# Side-chain edits to a minibinder against a DUF2867 protein

The target was a DUF2867 domain-containing protein from Betaproteobacteria, and the sequence used may represent a single domain of it.

Target sequence: MLVERTVFLSCSPQKCFAEVQTPRLLLHIARPLVRFAPIEPKVLPERWEQKEYLVSVRIFGLLPMGRQWVNISGRDRSNEFGRFYVELRDNGRGTLMSKRDHLITIQASGQGCSYSDRVEVRAGLLTPLVWAFAWFFYRHRQRRWEHLVANGFAYGQP

Starting minibinder, 76 residues: DKEIEKKFKKLIKKNPKFFSLVSPKQKKLLFESFKEYQITSPLFEKNKPDYLLRLLNMFGETDEFKELKKIYKKAQ

Structure prediction before any mutation:
């Protein structure tokens, strides 16, 4: 099942792309709804690398929801579109989901950028429930993004 | 930083006509953008042709880079 949402961010597409490449950004925009903690490697890098990362997942910091693999890659499609156009893909799986395919698209738009989340989830018989949570979670993430941009990327705020 | 300068010099050598048409100020701008691209692109599969055009498209939203795109077209 598919979740797709696009938001305008009032920052440069280059800044958006630089920030989205960090675990710090992921952890910030997921709070407080979802908390990720590293399992392997035990410490997340400053910037994502092309390798697999295993994390634990908790809802509201309390309800354990298992583990997920994070597998990130990027693609520069700017020449195809004649403008800033990049993709980040996180193609993982975990305890509850046999498939979590997440495509982030960032492109230049007006005085800022267009940020899009496209997520395909599969969880067997639980797929509709996991989809409903993902629908809400990715909207939450984008609201957190907007707030972070408005705050000048002040990560110290809860 | 010296490695980034080496790569930028290679870009200049590959595009002599384009760089003959840009000012020293424009060349500085291109180097700063090239440096930013090198820092932010480690996840990309790279060694594609038209690397200069890709740089111009990635930073092309300012009037300064729109002018550089015009120079690029003239140099082709």
């Amino acid at each position: 099942m598919l979740v797709e949402r696009t938001v305008f961010l009032s920052c440069s597409p280059q800044k958006c792309f630089a920030e989205v490449q960090t675990p710090r950004l992921l952890l910030h925009i997921a709070r407080p709804l979802v908390r990720f903690a590293p399992i392997e490697p035990k410490v997340l890098p400053e910037r994502w690398e092309q390798k697999e990362y295993l994390v634990s997942v908790r809802i509201f910091g309390l309800l354990p929801m298992g583990r997920q693999w994070v597998n990130i890659s990027g693609r520069d499609r700017s020449n195809e579109f004649g403008r800033f156009y990049v993709e980040l893909r996180d193609n993982g799986r975990g305890t509850l989901m046999s498939k979590r395919d997440h495509l982030i698209t960032i492109q230049a738009s007006g005085q800022g950028c267009s940020y899009s989340d496209r997520v395909e989830v599969r969880a067997g018989l639980l797929t509709p429930l996991v989809w409903a949570f993902a629908w809400f979670f990715y909207r939450h993430r984008q609201r957190r993004w907007e707030h972070l941009v408005a705050n000048g990327f002040a990560y110290g705020q809860p | 930083d010296k490695e980034i300068e080496k790569k930028f010099k290679k870009l200049i050598k590959k595009n002599p006509k384009f760089f003959s048409l840009v000012s020293p100020k424009q060349k500085k701008l291109l180097f700063e953008s090239f440096k930013e691209y090198q820092i932010t692109s480690p996840l990309f599969e790279k060694n594609k042709p038209d690397y200069l055009l890709r740089l111009l498209n990635m930073f092309g939203e300012t009037d300064e880079f729109k002018e550089l795109k015009k120079i690029y077209k003239k140099a082709q």

The site on the target included strand residues I72 to D76 and V86 to L88, a helical patch of Q14, F17, A18 and Q21, and the loop from R47 to Q50. It also took in helical S78 and N79, the loop from G82 to F84, and A108. The binder faced it mainly with helix 3, helix 4 and the loop between them.

All structures and binding outcomes here were predicted by computer, not measured. Each round made one edit to the baseline, the best design up to that point.

## 1. I39K

Binder I39, in helix 3, only grazed target R47. Computed binding went down with lysine, and the variant could not be placed reliably on the target. A positive charge beside the arginine may have been repelled.

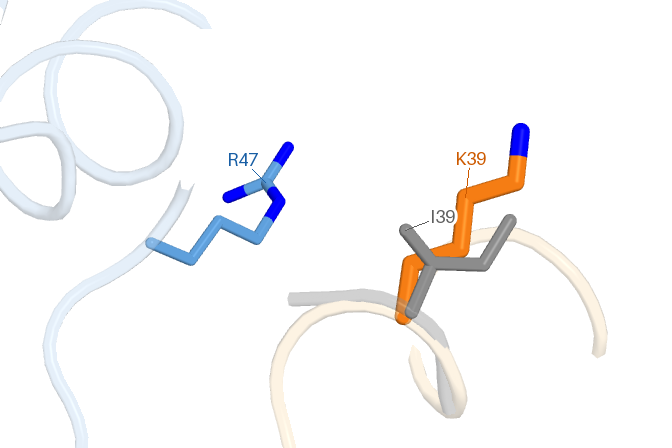
I39K beside target R47, with the old side chain in gray, the new one in orange and target residues in blue. Dashes in these pictures mark polar contacts in a single prediction; only those that persist from model to model count as bonds in the text.

## 2. Y37N

Y37, also in the binder's helix 3, hydrogen-bonded to target D76. Asparagine left the modelled interaction about the same, and the baseline was kept.

N37 lost that bond and just brushed target Q14. Binder T40 lost its contacts with target F17 and Q21, while binder S41 and the F44 backbone gained hydrogen bonds to target Q21 and Q50, respectively. These and other shifts may have offset one another.

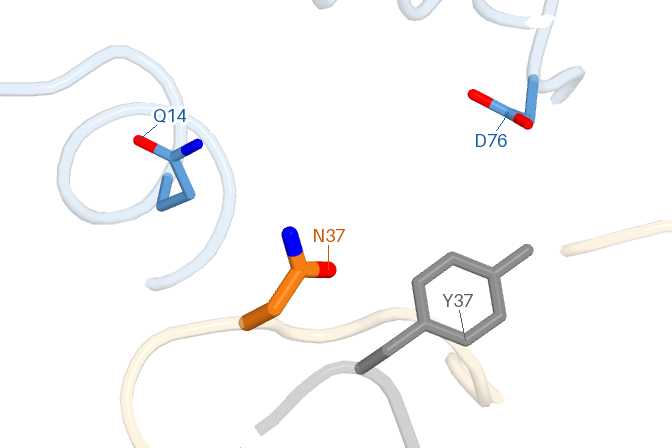
Y37N with target Q14 and D76.

## 3. N57H

In helix 4, binder N57 lay against target S78 and G82, hydrogen-bonded to N79 and paired its backbone with that of F84. Computed binding was essentially unchanged with histidine, so the edit was not adopted.

H57 kept those contacts and added a hydrogen bond to the target's S78 backbone, while binder K69 lost its bond to target G82. Histidine's ring nitrogens probably let it stand in for the amide.

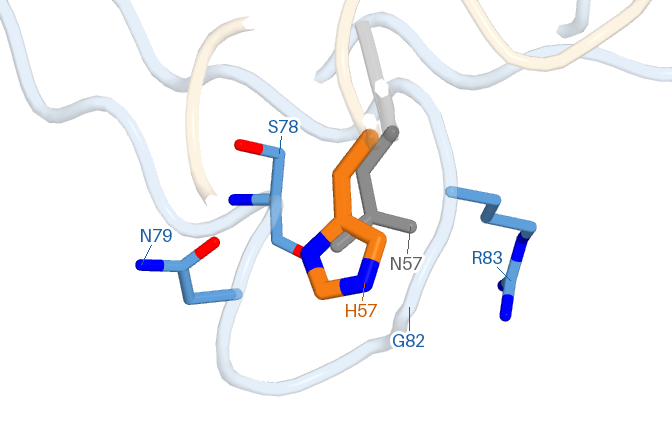
N57H with target S78, N79, G82 and R83.

## 4. L43F

L43, in the binder's loop after helix 3, rested against target Q21, W48, E49 and Q50, with a backbone hydrogen bond to Q50. The calculation had no real preference between leucine and phenylalanine, and leucine stayed.

The ring also reached target I72 and S73, but binder T40 came away from target F17, and binder M58 from target D76. Accommodating the extra bulk may have cost as much as it gained.

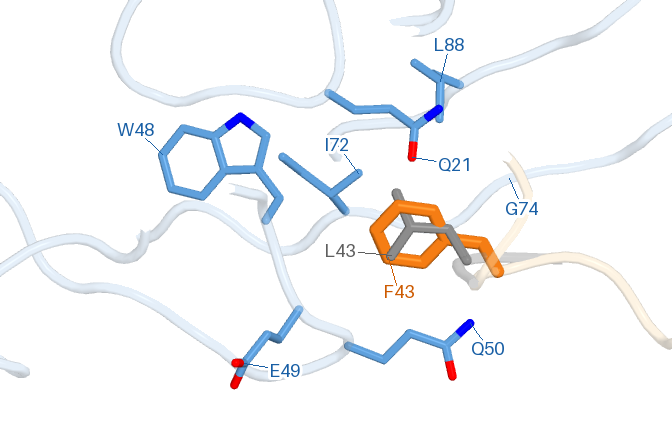
L43F among target Q21, W48, E49, Q50, I72, G74 and L88.

## 5. F44E

Binder loop residue F44 lay across target F17, G74, R75, D76 and V86. With glutamate the modelled interaction got much weaker, and no dependable arrangement of the complex emerged. The likely cause was the loss of an aromatic ring from a partly nonpolar surface, compounded by a negative charge near target D76.

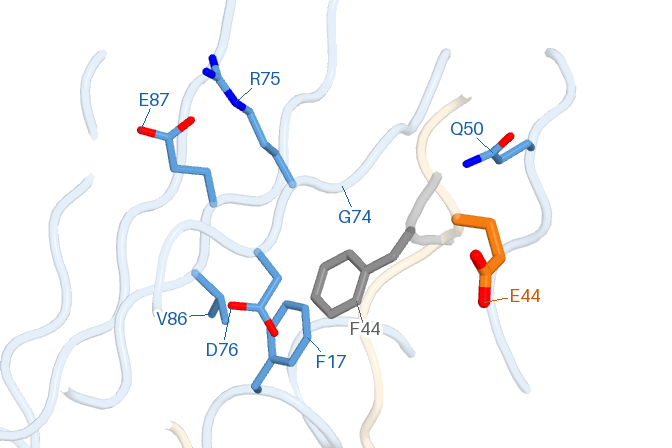
F44E with target F17, Q50, G74, R75, D76, V86 and E87.

## 6. N57F

Phenylalanine replaced binder N57, which touched target S78 and G82 and hydrogen-bonded to N79. The calculation strongly disfavored the edit and left the binder's position uncertain. Unlike histidine, this larger ring has no polar atoms to offer target N79, which may explain the difference.

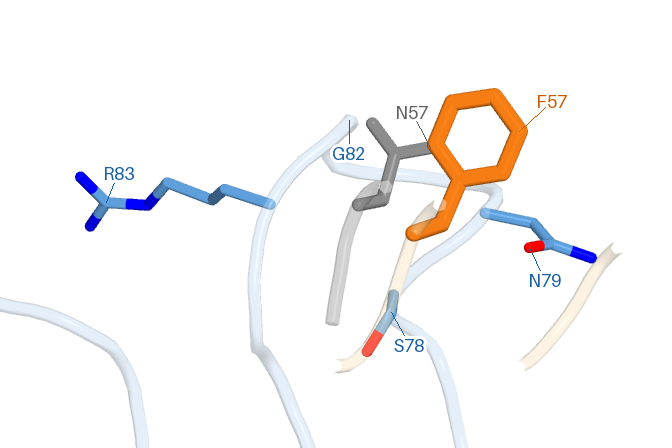
N57F beside target S78, N79, G82 and R83.

## 7. N57S

The same binder asparagine, partner to target N79, was shortened to serine. Computed binding fell sharply, with no trustworthy placement to inspect. Serine can form hydrogen bonds, but it was probably too short to make the contacts available to asparagine and histidine.

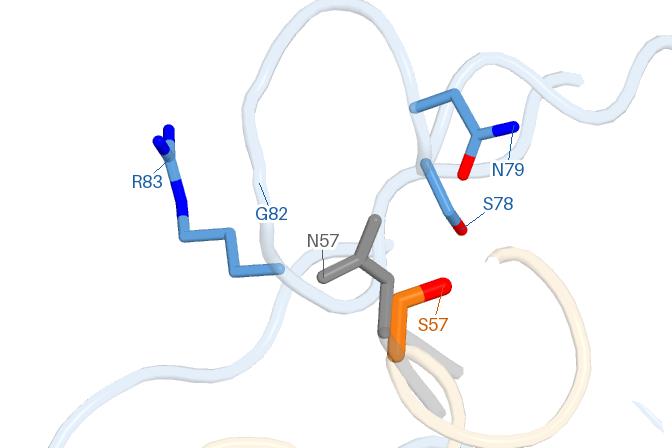
N57S laid onto the baseline's pose, with target S78, N79, G82 and R83.

## 8. F59V

F59, in the binder's helix 4, leaned on target Q14. Valine made the modelled interaction far weaker, and the complex was poorly defined. The Q14 contact alone hardly explains so large an effect. The ring may also have supported the binder's own fold, and beta-branched valine tends to suit helices poorly.

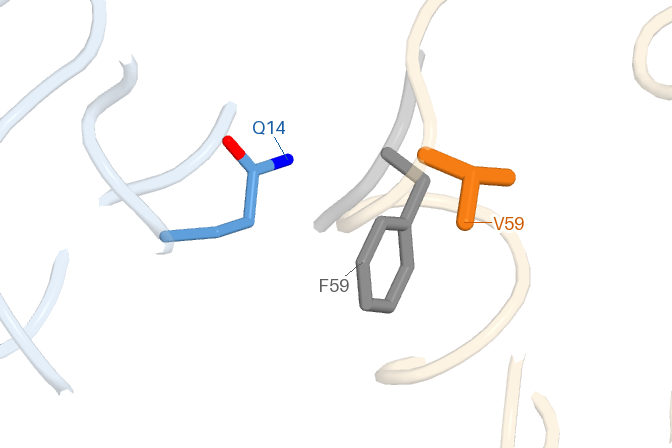
F59V beside target Q14.

## 9. M58V

Binder M58 extended from helix 4 to target D76, S78, F84 and V86, and its backbone hydrogen-bonded to Q14. Valine was disfavored by the calculation, and its contacts could not be assigned with confidence. A short, branched side chain probably could not span the distance to the target's nonpolar F84 and V86.

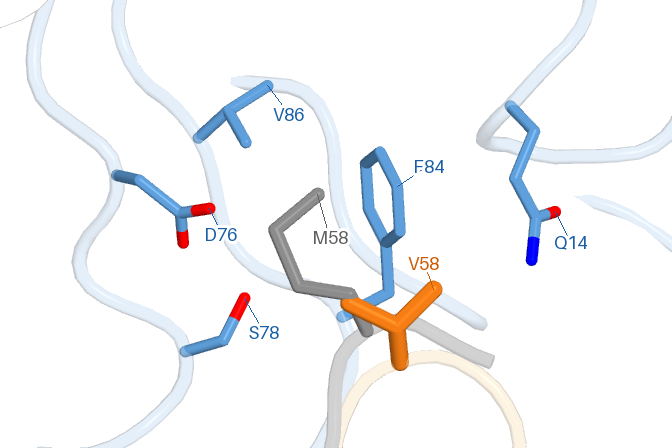
M58V with target Q14, D76, S78, F84 and V86.

## 10. N57L

Leucine took the place of binder N57 next to target S78, N79 and G82. Computed binding dropped steeply, and the prediction did not settle on a bound position. Leucine is close to asparagine in shape but lacks the amide. Together, the variants at this position suggested a need for a polar group with enough reach to bond to target N79.

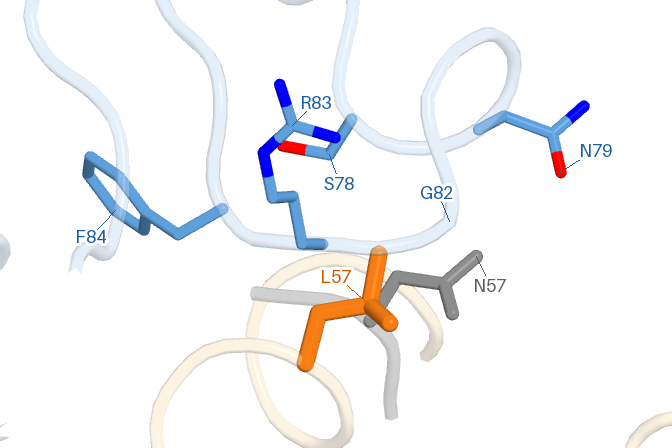
N57L with target S78, N79, G82, R83 and F84.

## 11. F59T

Binder F59, the ring against target Q14, was changed to threonine. This edit was heavily disfavored by the calculation and gave no reliable complex. A hydroxyl that might have bonded to glutamine evidently did not make up for the ring. Threonine and valine are both small and beta-branched, so they may have shared the same drawbacks.

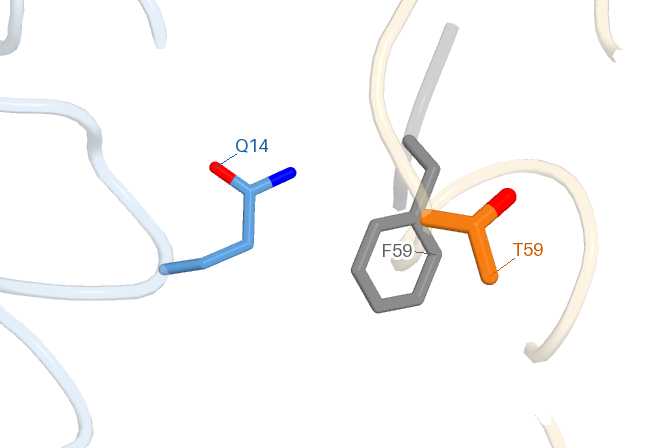
F59T beside target Q14.

## 12. E45R

E45, in the binder's loop, made only glancing contact with target G74. Reversing its charge weakened the modelled interaction greatly and left the binding geometry unresolved. So light a contact does not account for the result. Arginine may have disturbed the loop's shape or the local balance of charge.

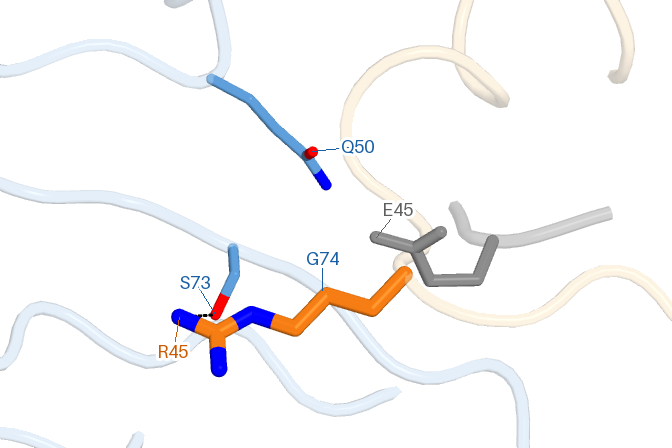
E45R with target Q50, S73 and G74.

## 13. L53D

Binder L53, in helix 4, sat against target N79. Aspartate lowered computed binding, and the starting design remained the baseline. The variant's placement was too uncertain to read, but a short, charged side chain would plausibly cover target N79 less well and could destabilize the helix.

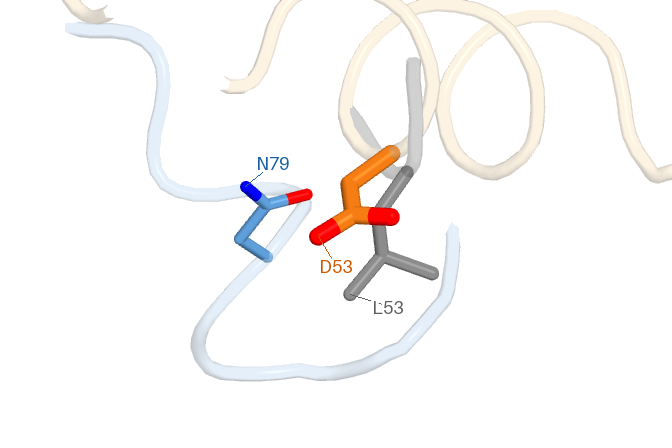
L53D beside target N79.

## 14. M58F

Phenylalanine replaced binder M58, whose side chain met target D76, S78, F84 and V86. Computed binding went up substantially, and M58F became the baseline.

F58 kept the backbone hydrogen bond to target Q14 and the contacts with F84 and V86, while its side chain exchanged D76 and S78 for Q14 and F17. Elsewhere, binder Y37 settled against target D76, and binder L43 lost contact with target Q21. The ring probably suited the nonpolar patch of target F17, F84 and V86 better than flexible methionine or short valine did.

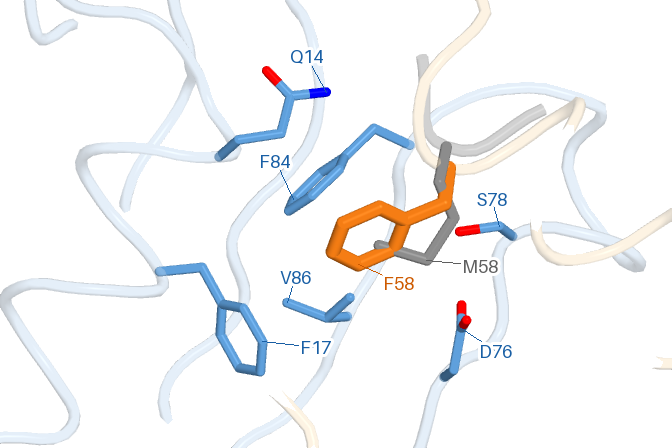
M58F among target Q14, F17, D76, S78, F84 and V86.

## 15. S41L

S41, in the binder's helix 3, lightly brushed target F17. With leucine the modelled interaction was weaker than in the M58F baseline, so serine was retained.

L41 found no lasting partner on the target. Binder Y37 no longer lay against target D76, nor binder F44 against target V86. The added bulk may have displaced its neighbors without contributing a contact of its own.

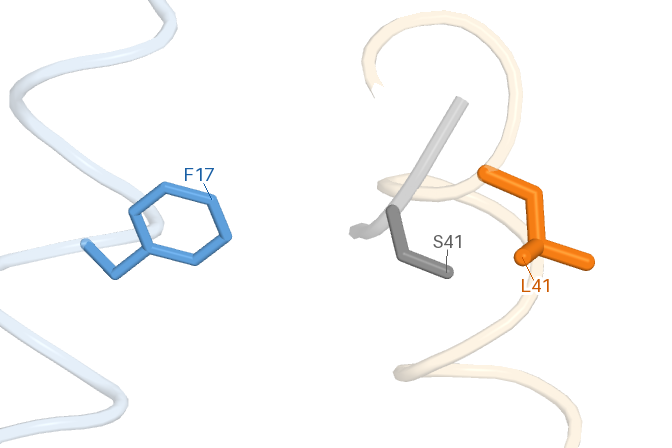
S41L beside target F17.

## 16. L43I

In the baseline, binder L43 touched target W48, E49 and Q50, and its backbone hydrogen-bonded to Q50 and to the G74 backbone. The calculation strongly favored isoleucine, making L43I/M58F the baseline.

I43 preserved those contacts and also reached target F17, Q21, I72, S73 and L88. The backbones of binder P42 and F44 gained hydrogen bonds to target Q50. Because the two side chains are isomers, shape was the likely reason: branching nearer the backbone may have fitted this partly hydrophobic pocket and seated the loop more closely. Larger phenylalanine had brought no gain here, although it was tried before M58F was present.

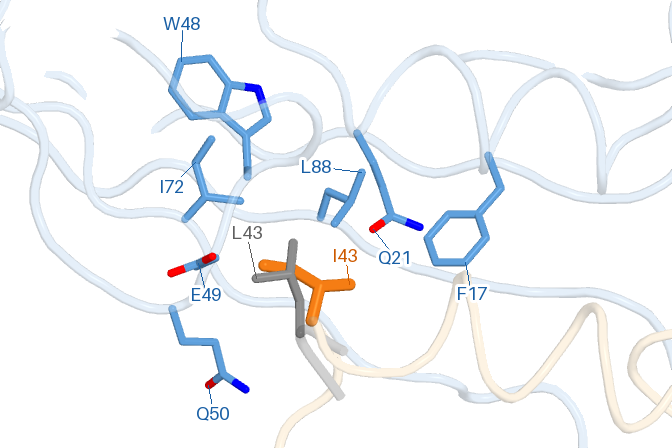
L43I among target F17, Q21, W48, E49, Q50, I72 and L88.

## 17. P49D

Binder P49, in the loop leading to helix 4, had no persistent contact with the target. The modelled interaction got stronger with aspartate, and the edit was carried forward.

D49 lay against target N79 and hydrogen-bonded to it, while binder N47 gained a hydrogen bond to the target's D76 backbone. A carboxylate is a good acceptor for an asparagine amide, which probably helped. Removing proline may also have let the loop adjust.

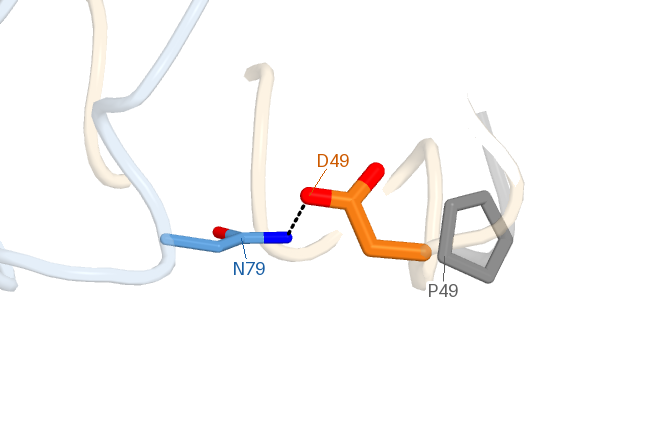
P49D beside target N79.

## The final design

The best design overall was L43I/P49D/M58F. Its computed binding was far stronger than that of the start, and its interface was predicted with confidence.

Final sequence: DKEIEKKFKKLIKKNPKFFSLVSPKQKKLLFESFKEYQITSPIFEKNKDDYLLRLLNFFGETDEFKELKKIYKKAQ

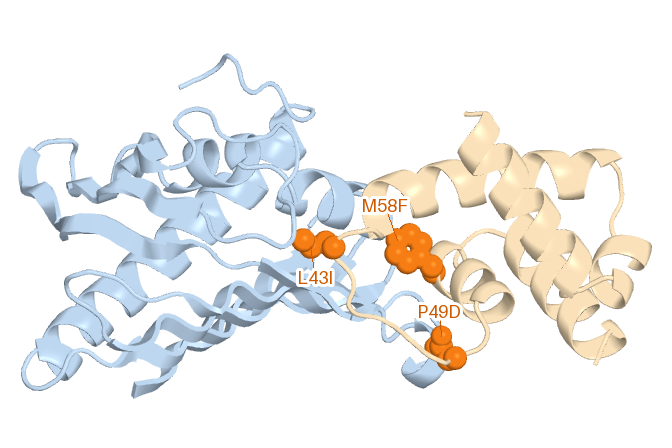
The whole final complex, with the target in pale blue, the binder in pale orange and the side chains of L43I/P49D/M58F as orange spheres.

## What this target wants from a binder

The predictions favored well-fitted hydrophobic side chains at binder positions 43, 44 and 58, all touching target F17. Isoleucine at 43 suited the pocket containing target W48, I72 and L88. Phenylalanine at 44 covered target G74 to D76 and V86, and phenylalanine at 58 met target F84 and V86. At binder position 59, next to target Q14, phenylalanine was much preferred to the smaller residues tried.

Around target N79, the predictions favored hydrogen-bonding partners on the binder, aspartate at 49 and asparagine or histidine at 57, with leucine alongside at 53. The binder's loop also made backbone hydrogen bonds to target Q50 and G74. Binder R54 formed a salt bridge with target D76 but was never edited, so its contribution remained untested. Binder Y37 could give up its bond to D76 with little net change.

The calculation disfavored small beta-branched residues at binder positions 58 and 59, nonpolar or very short ones at 57, and leucine at 41. It also disfavored the charges introduced by I39K, F44E, E45R and L53D, even where the original residue had scarcely met the target.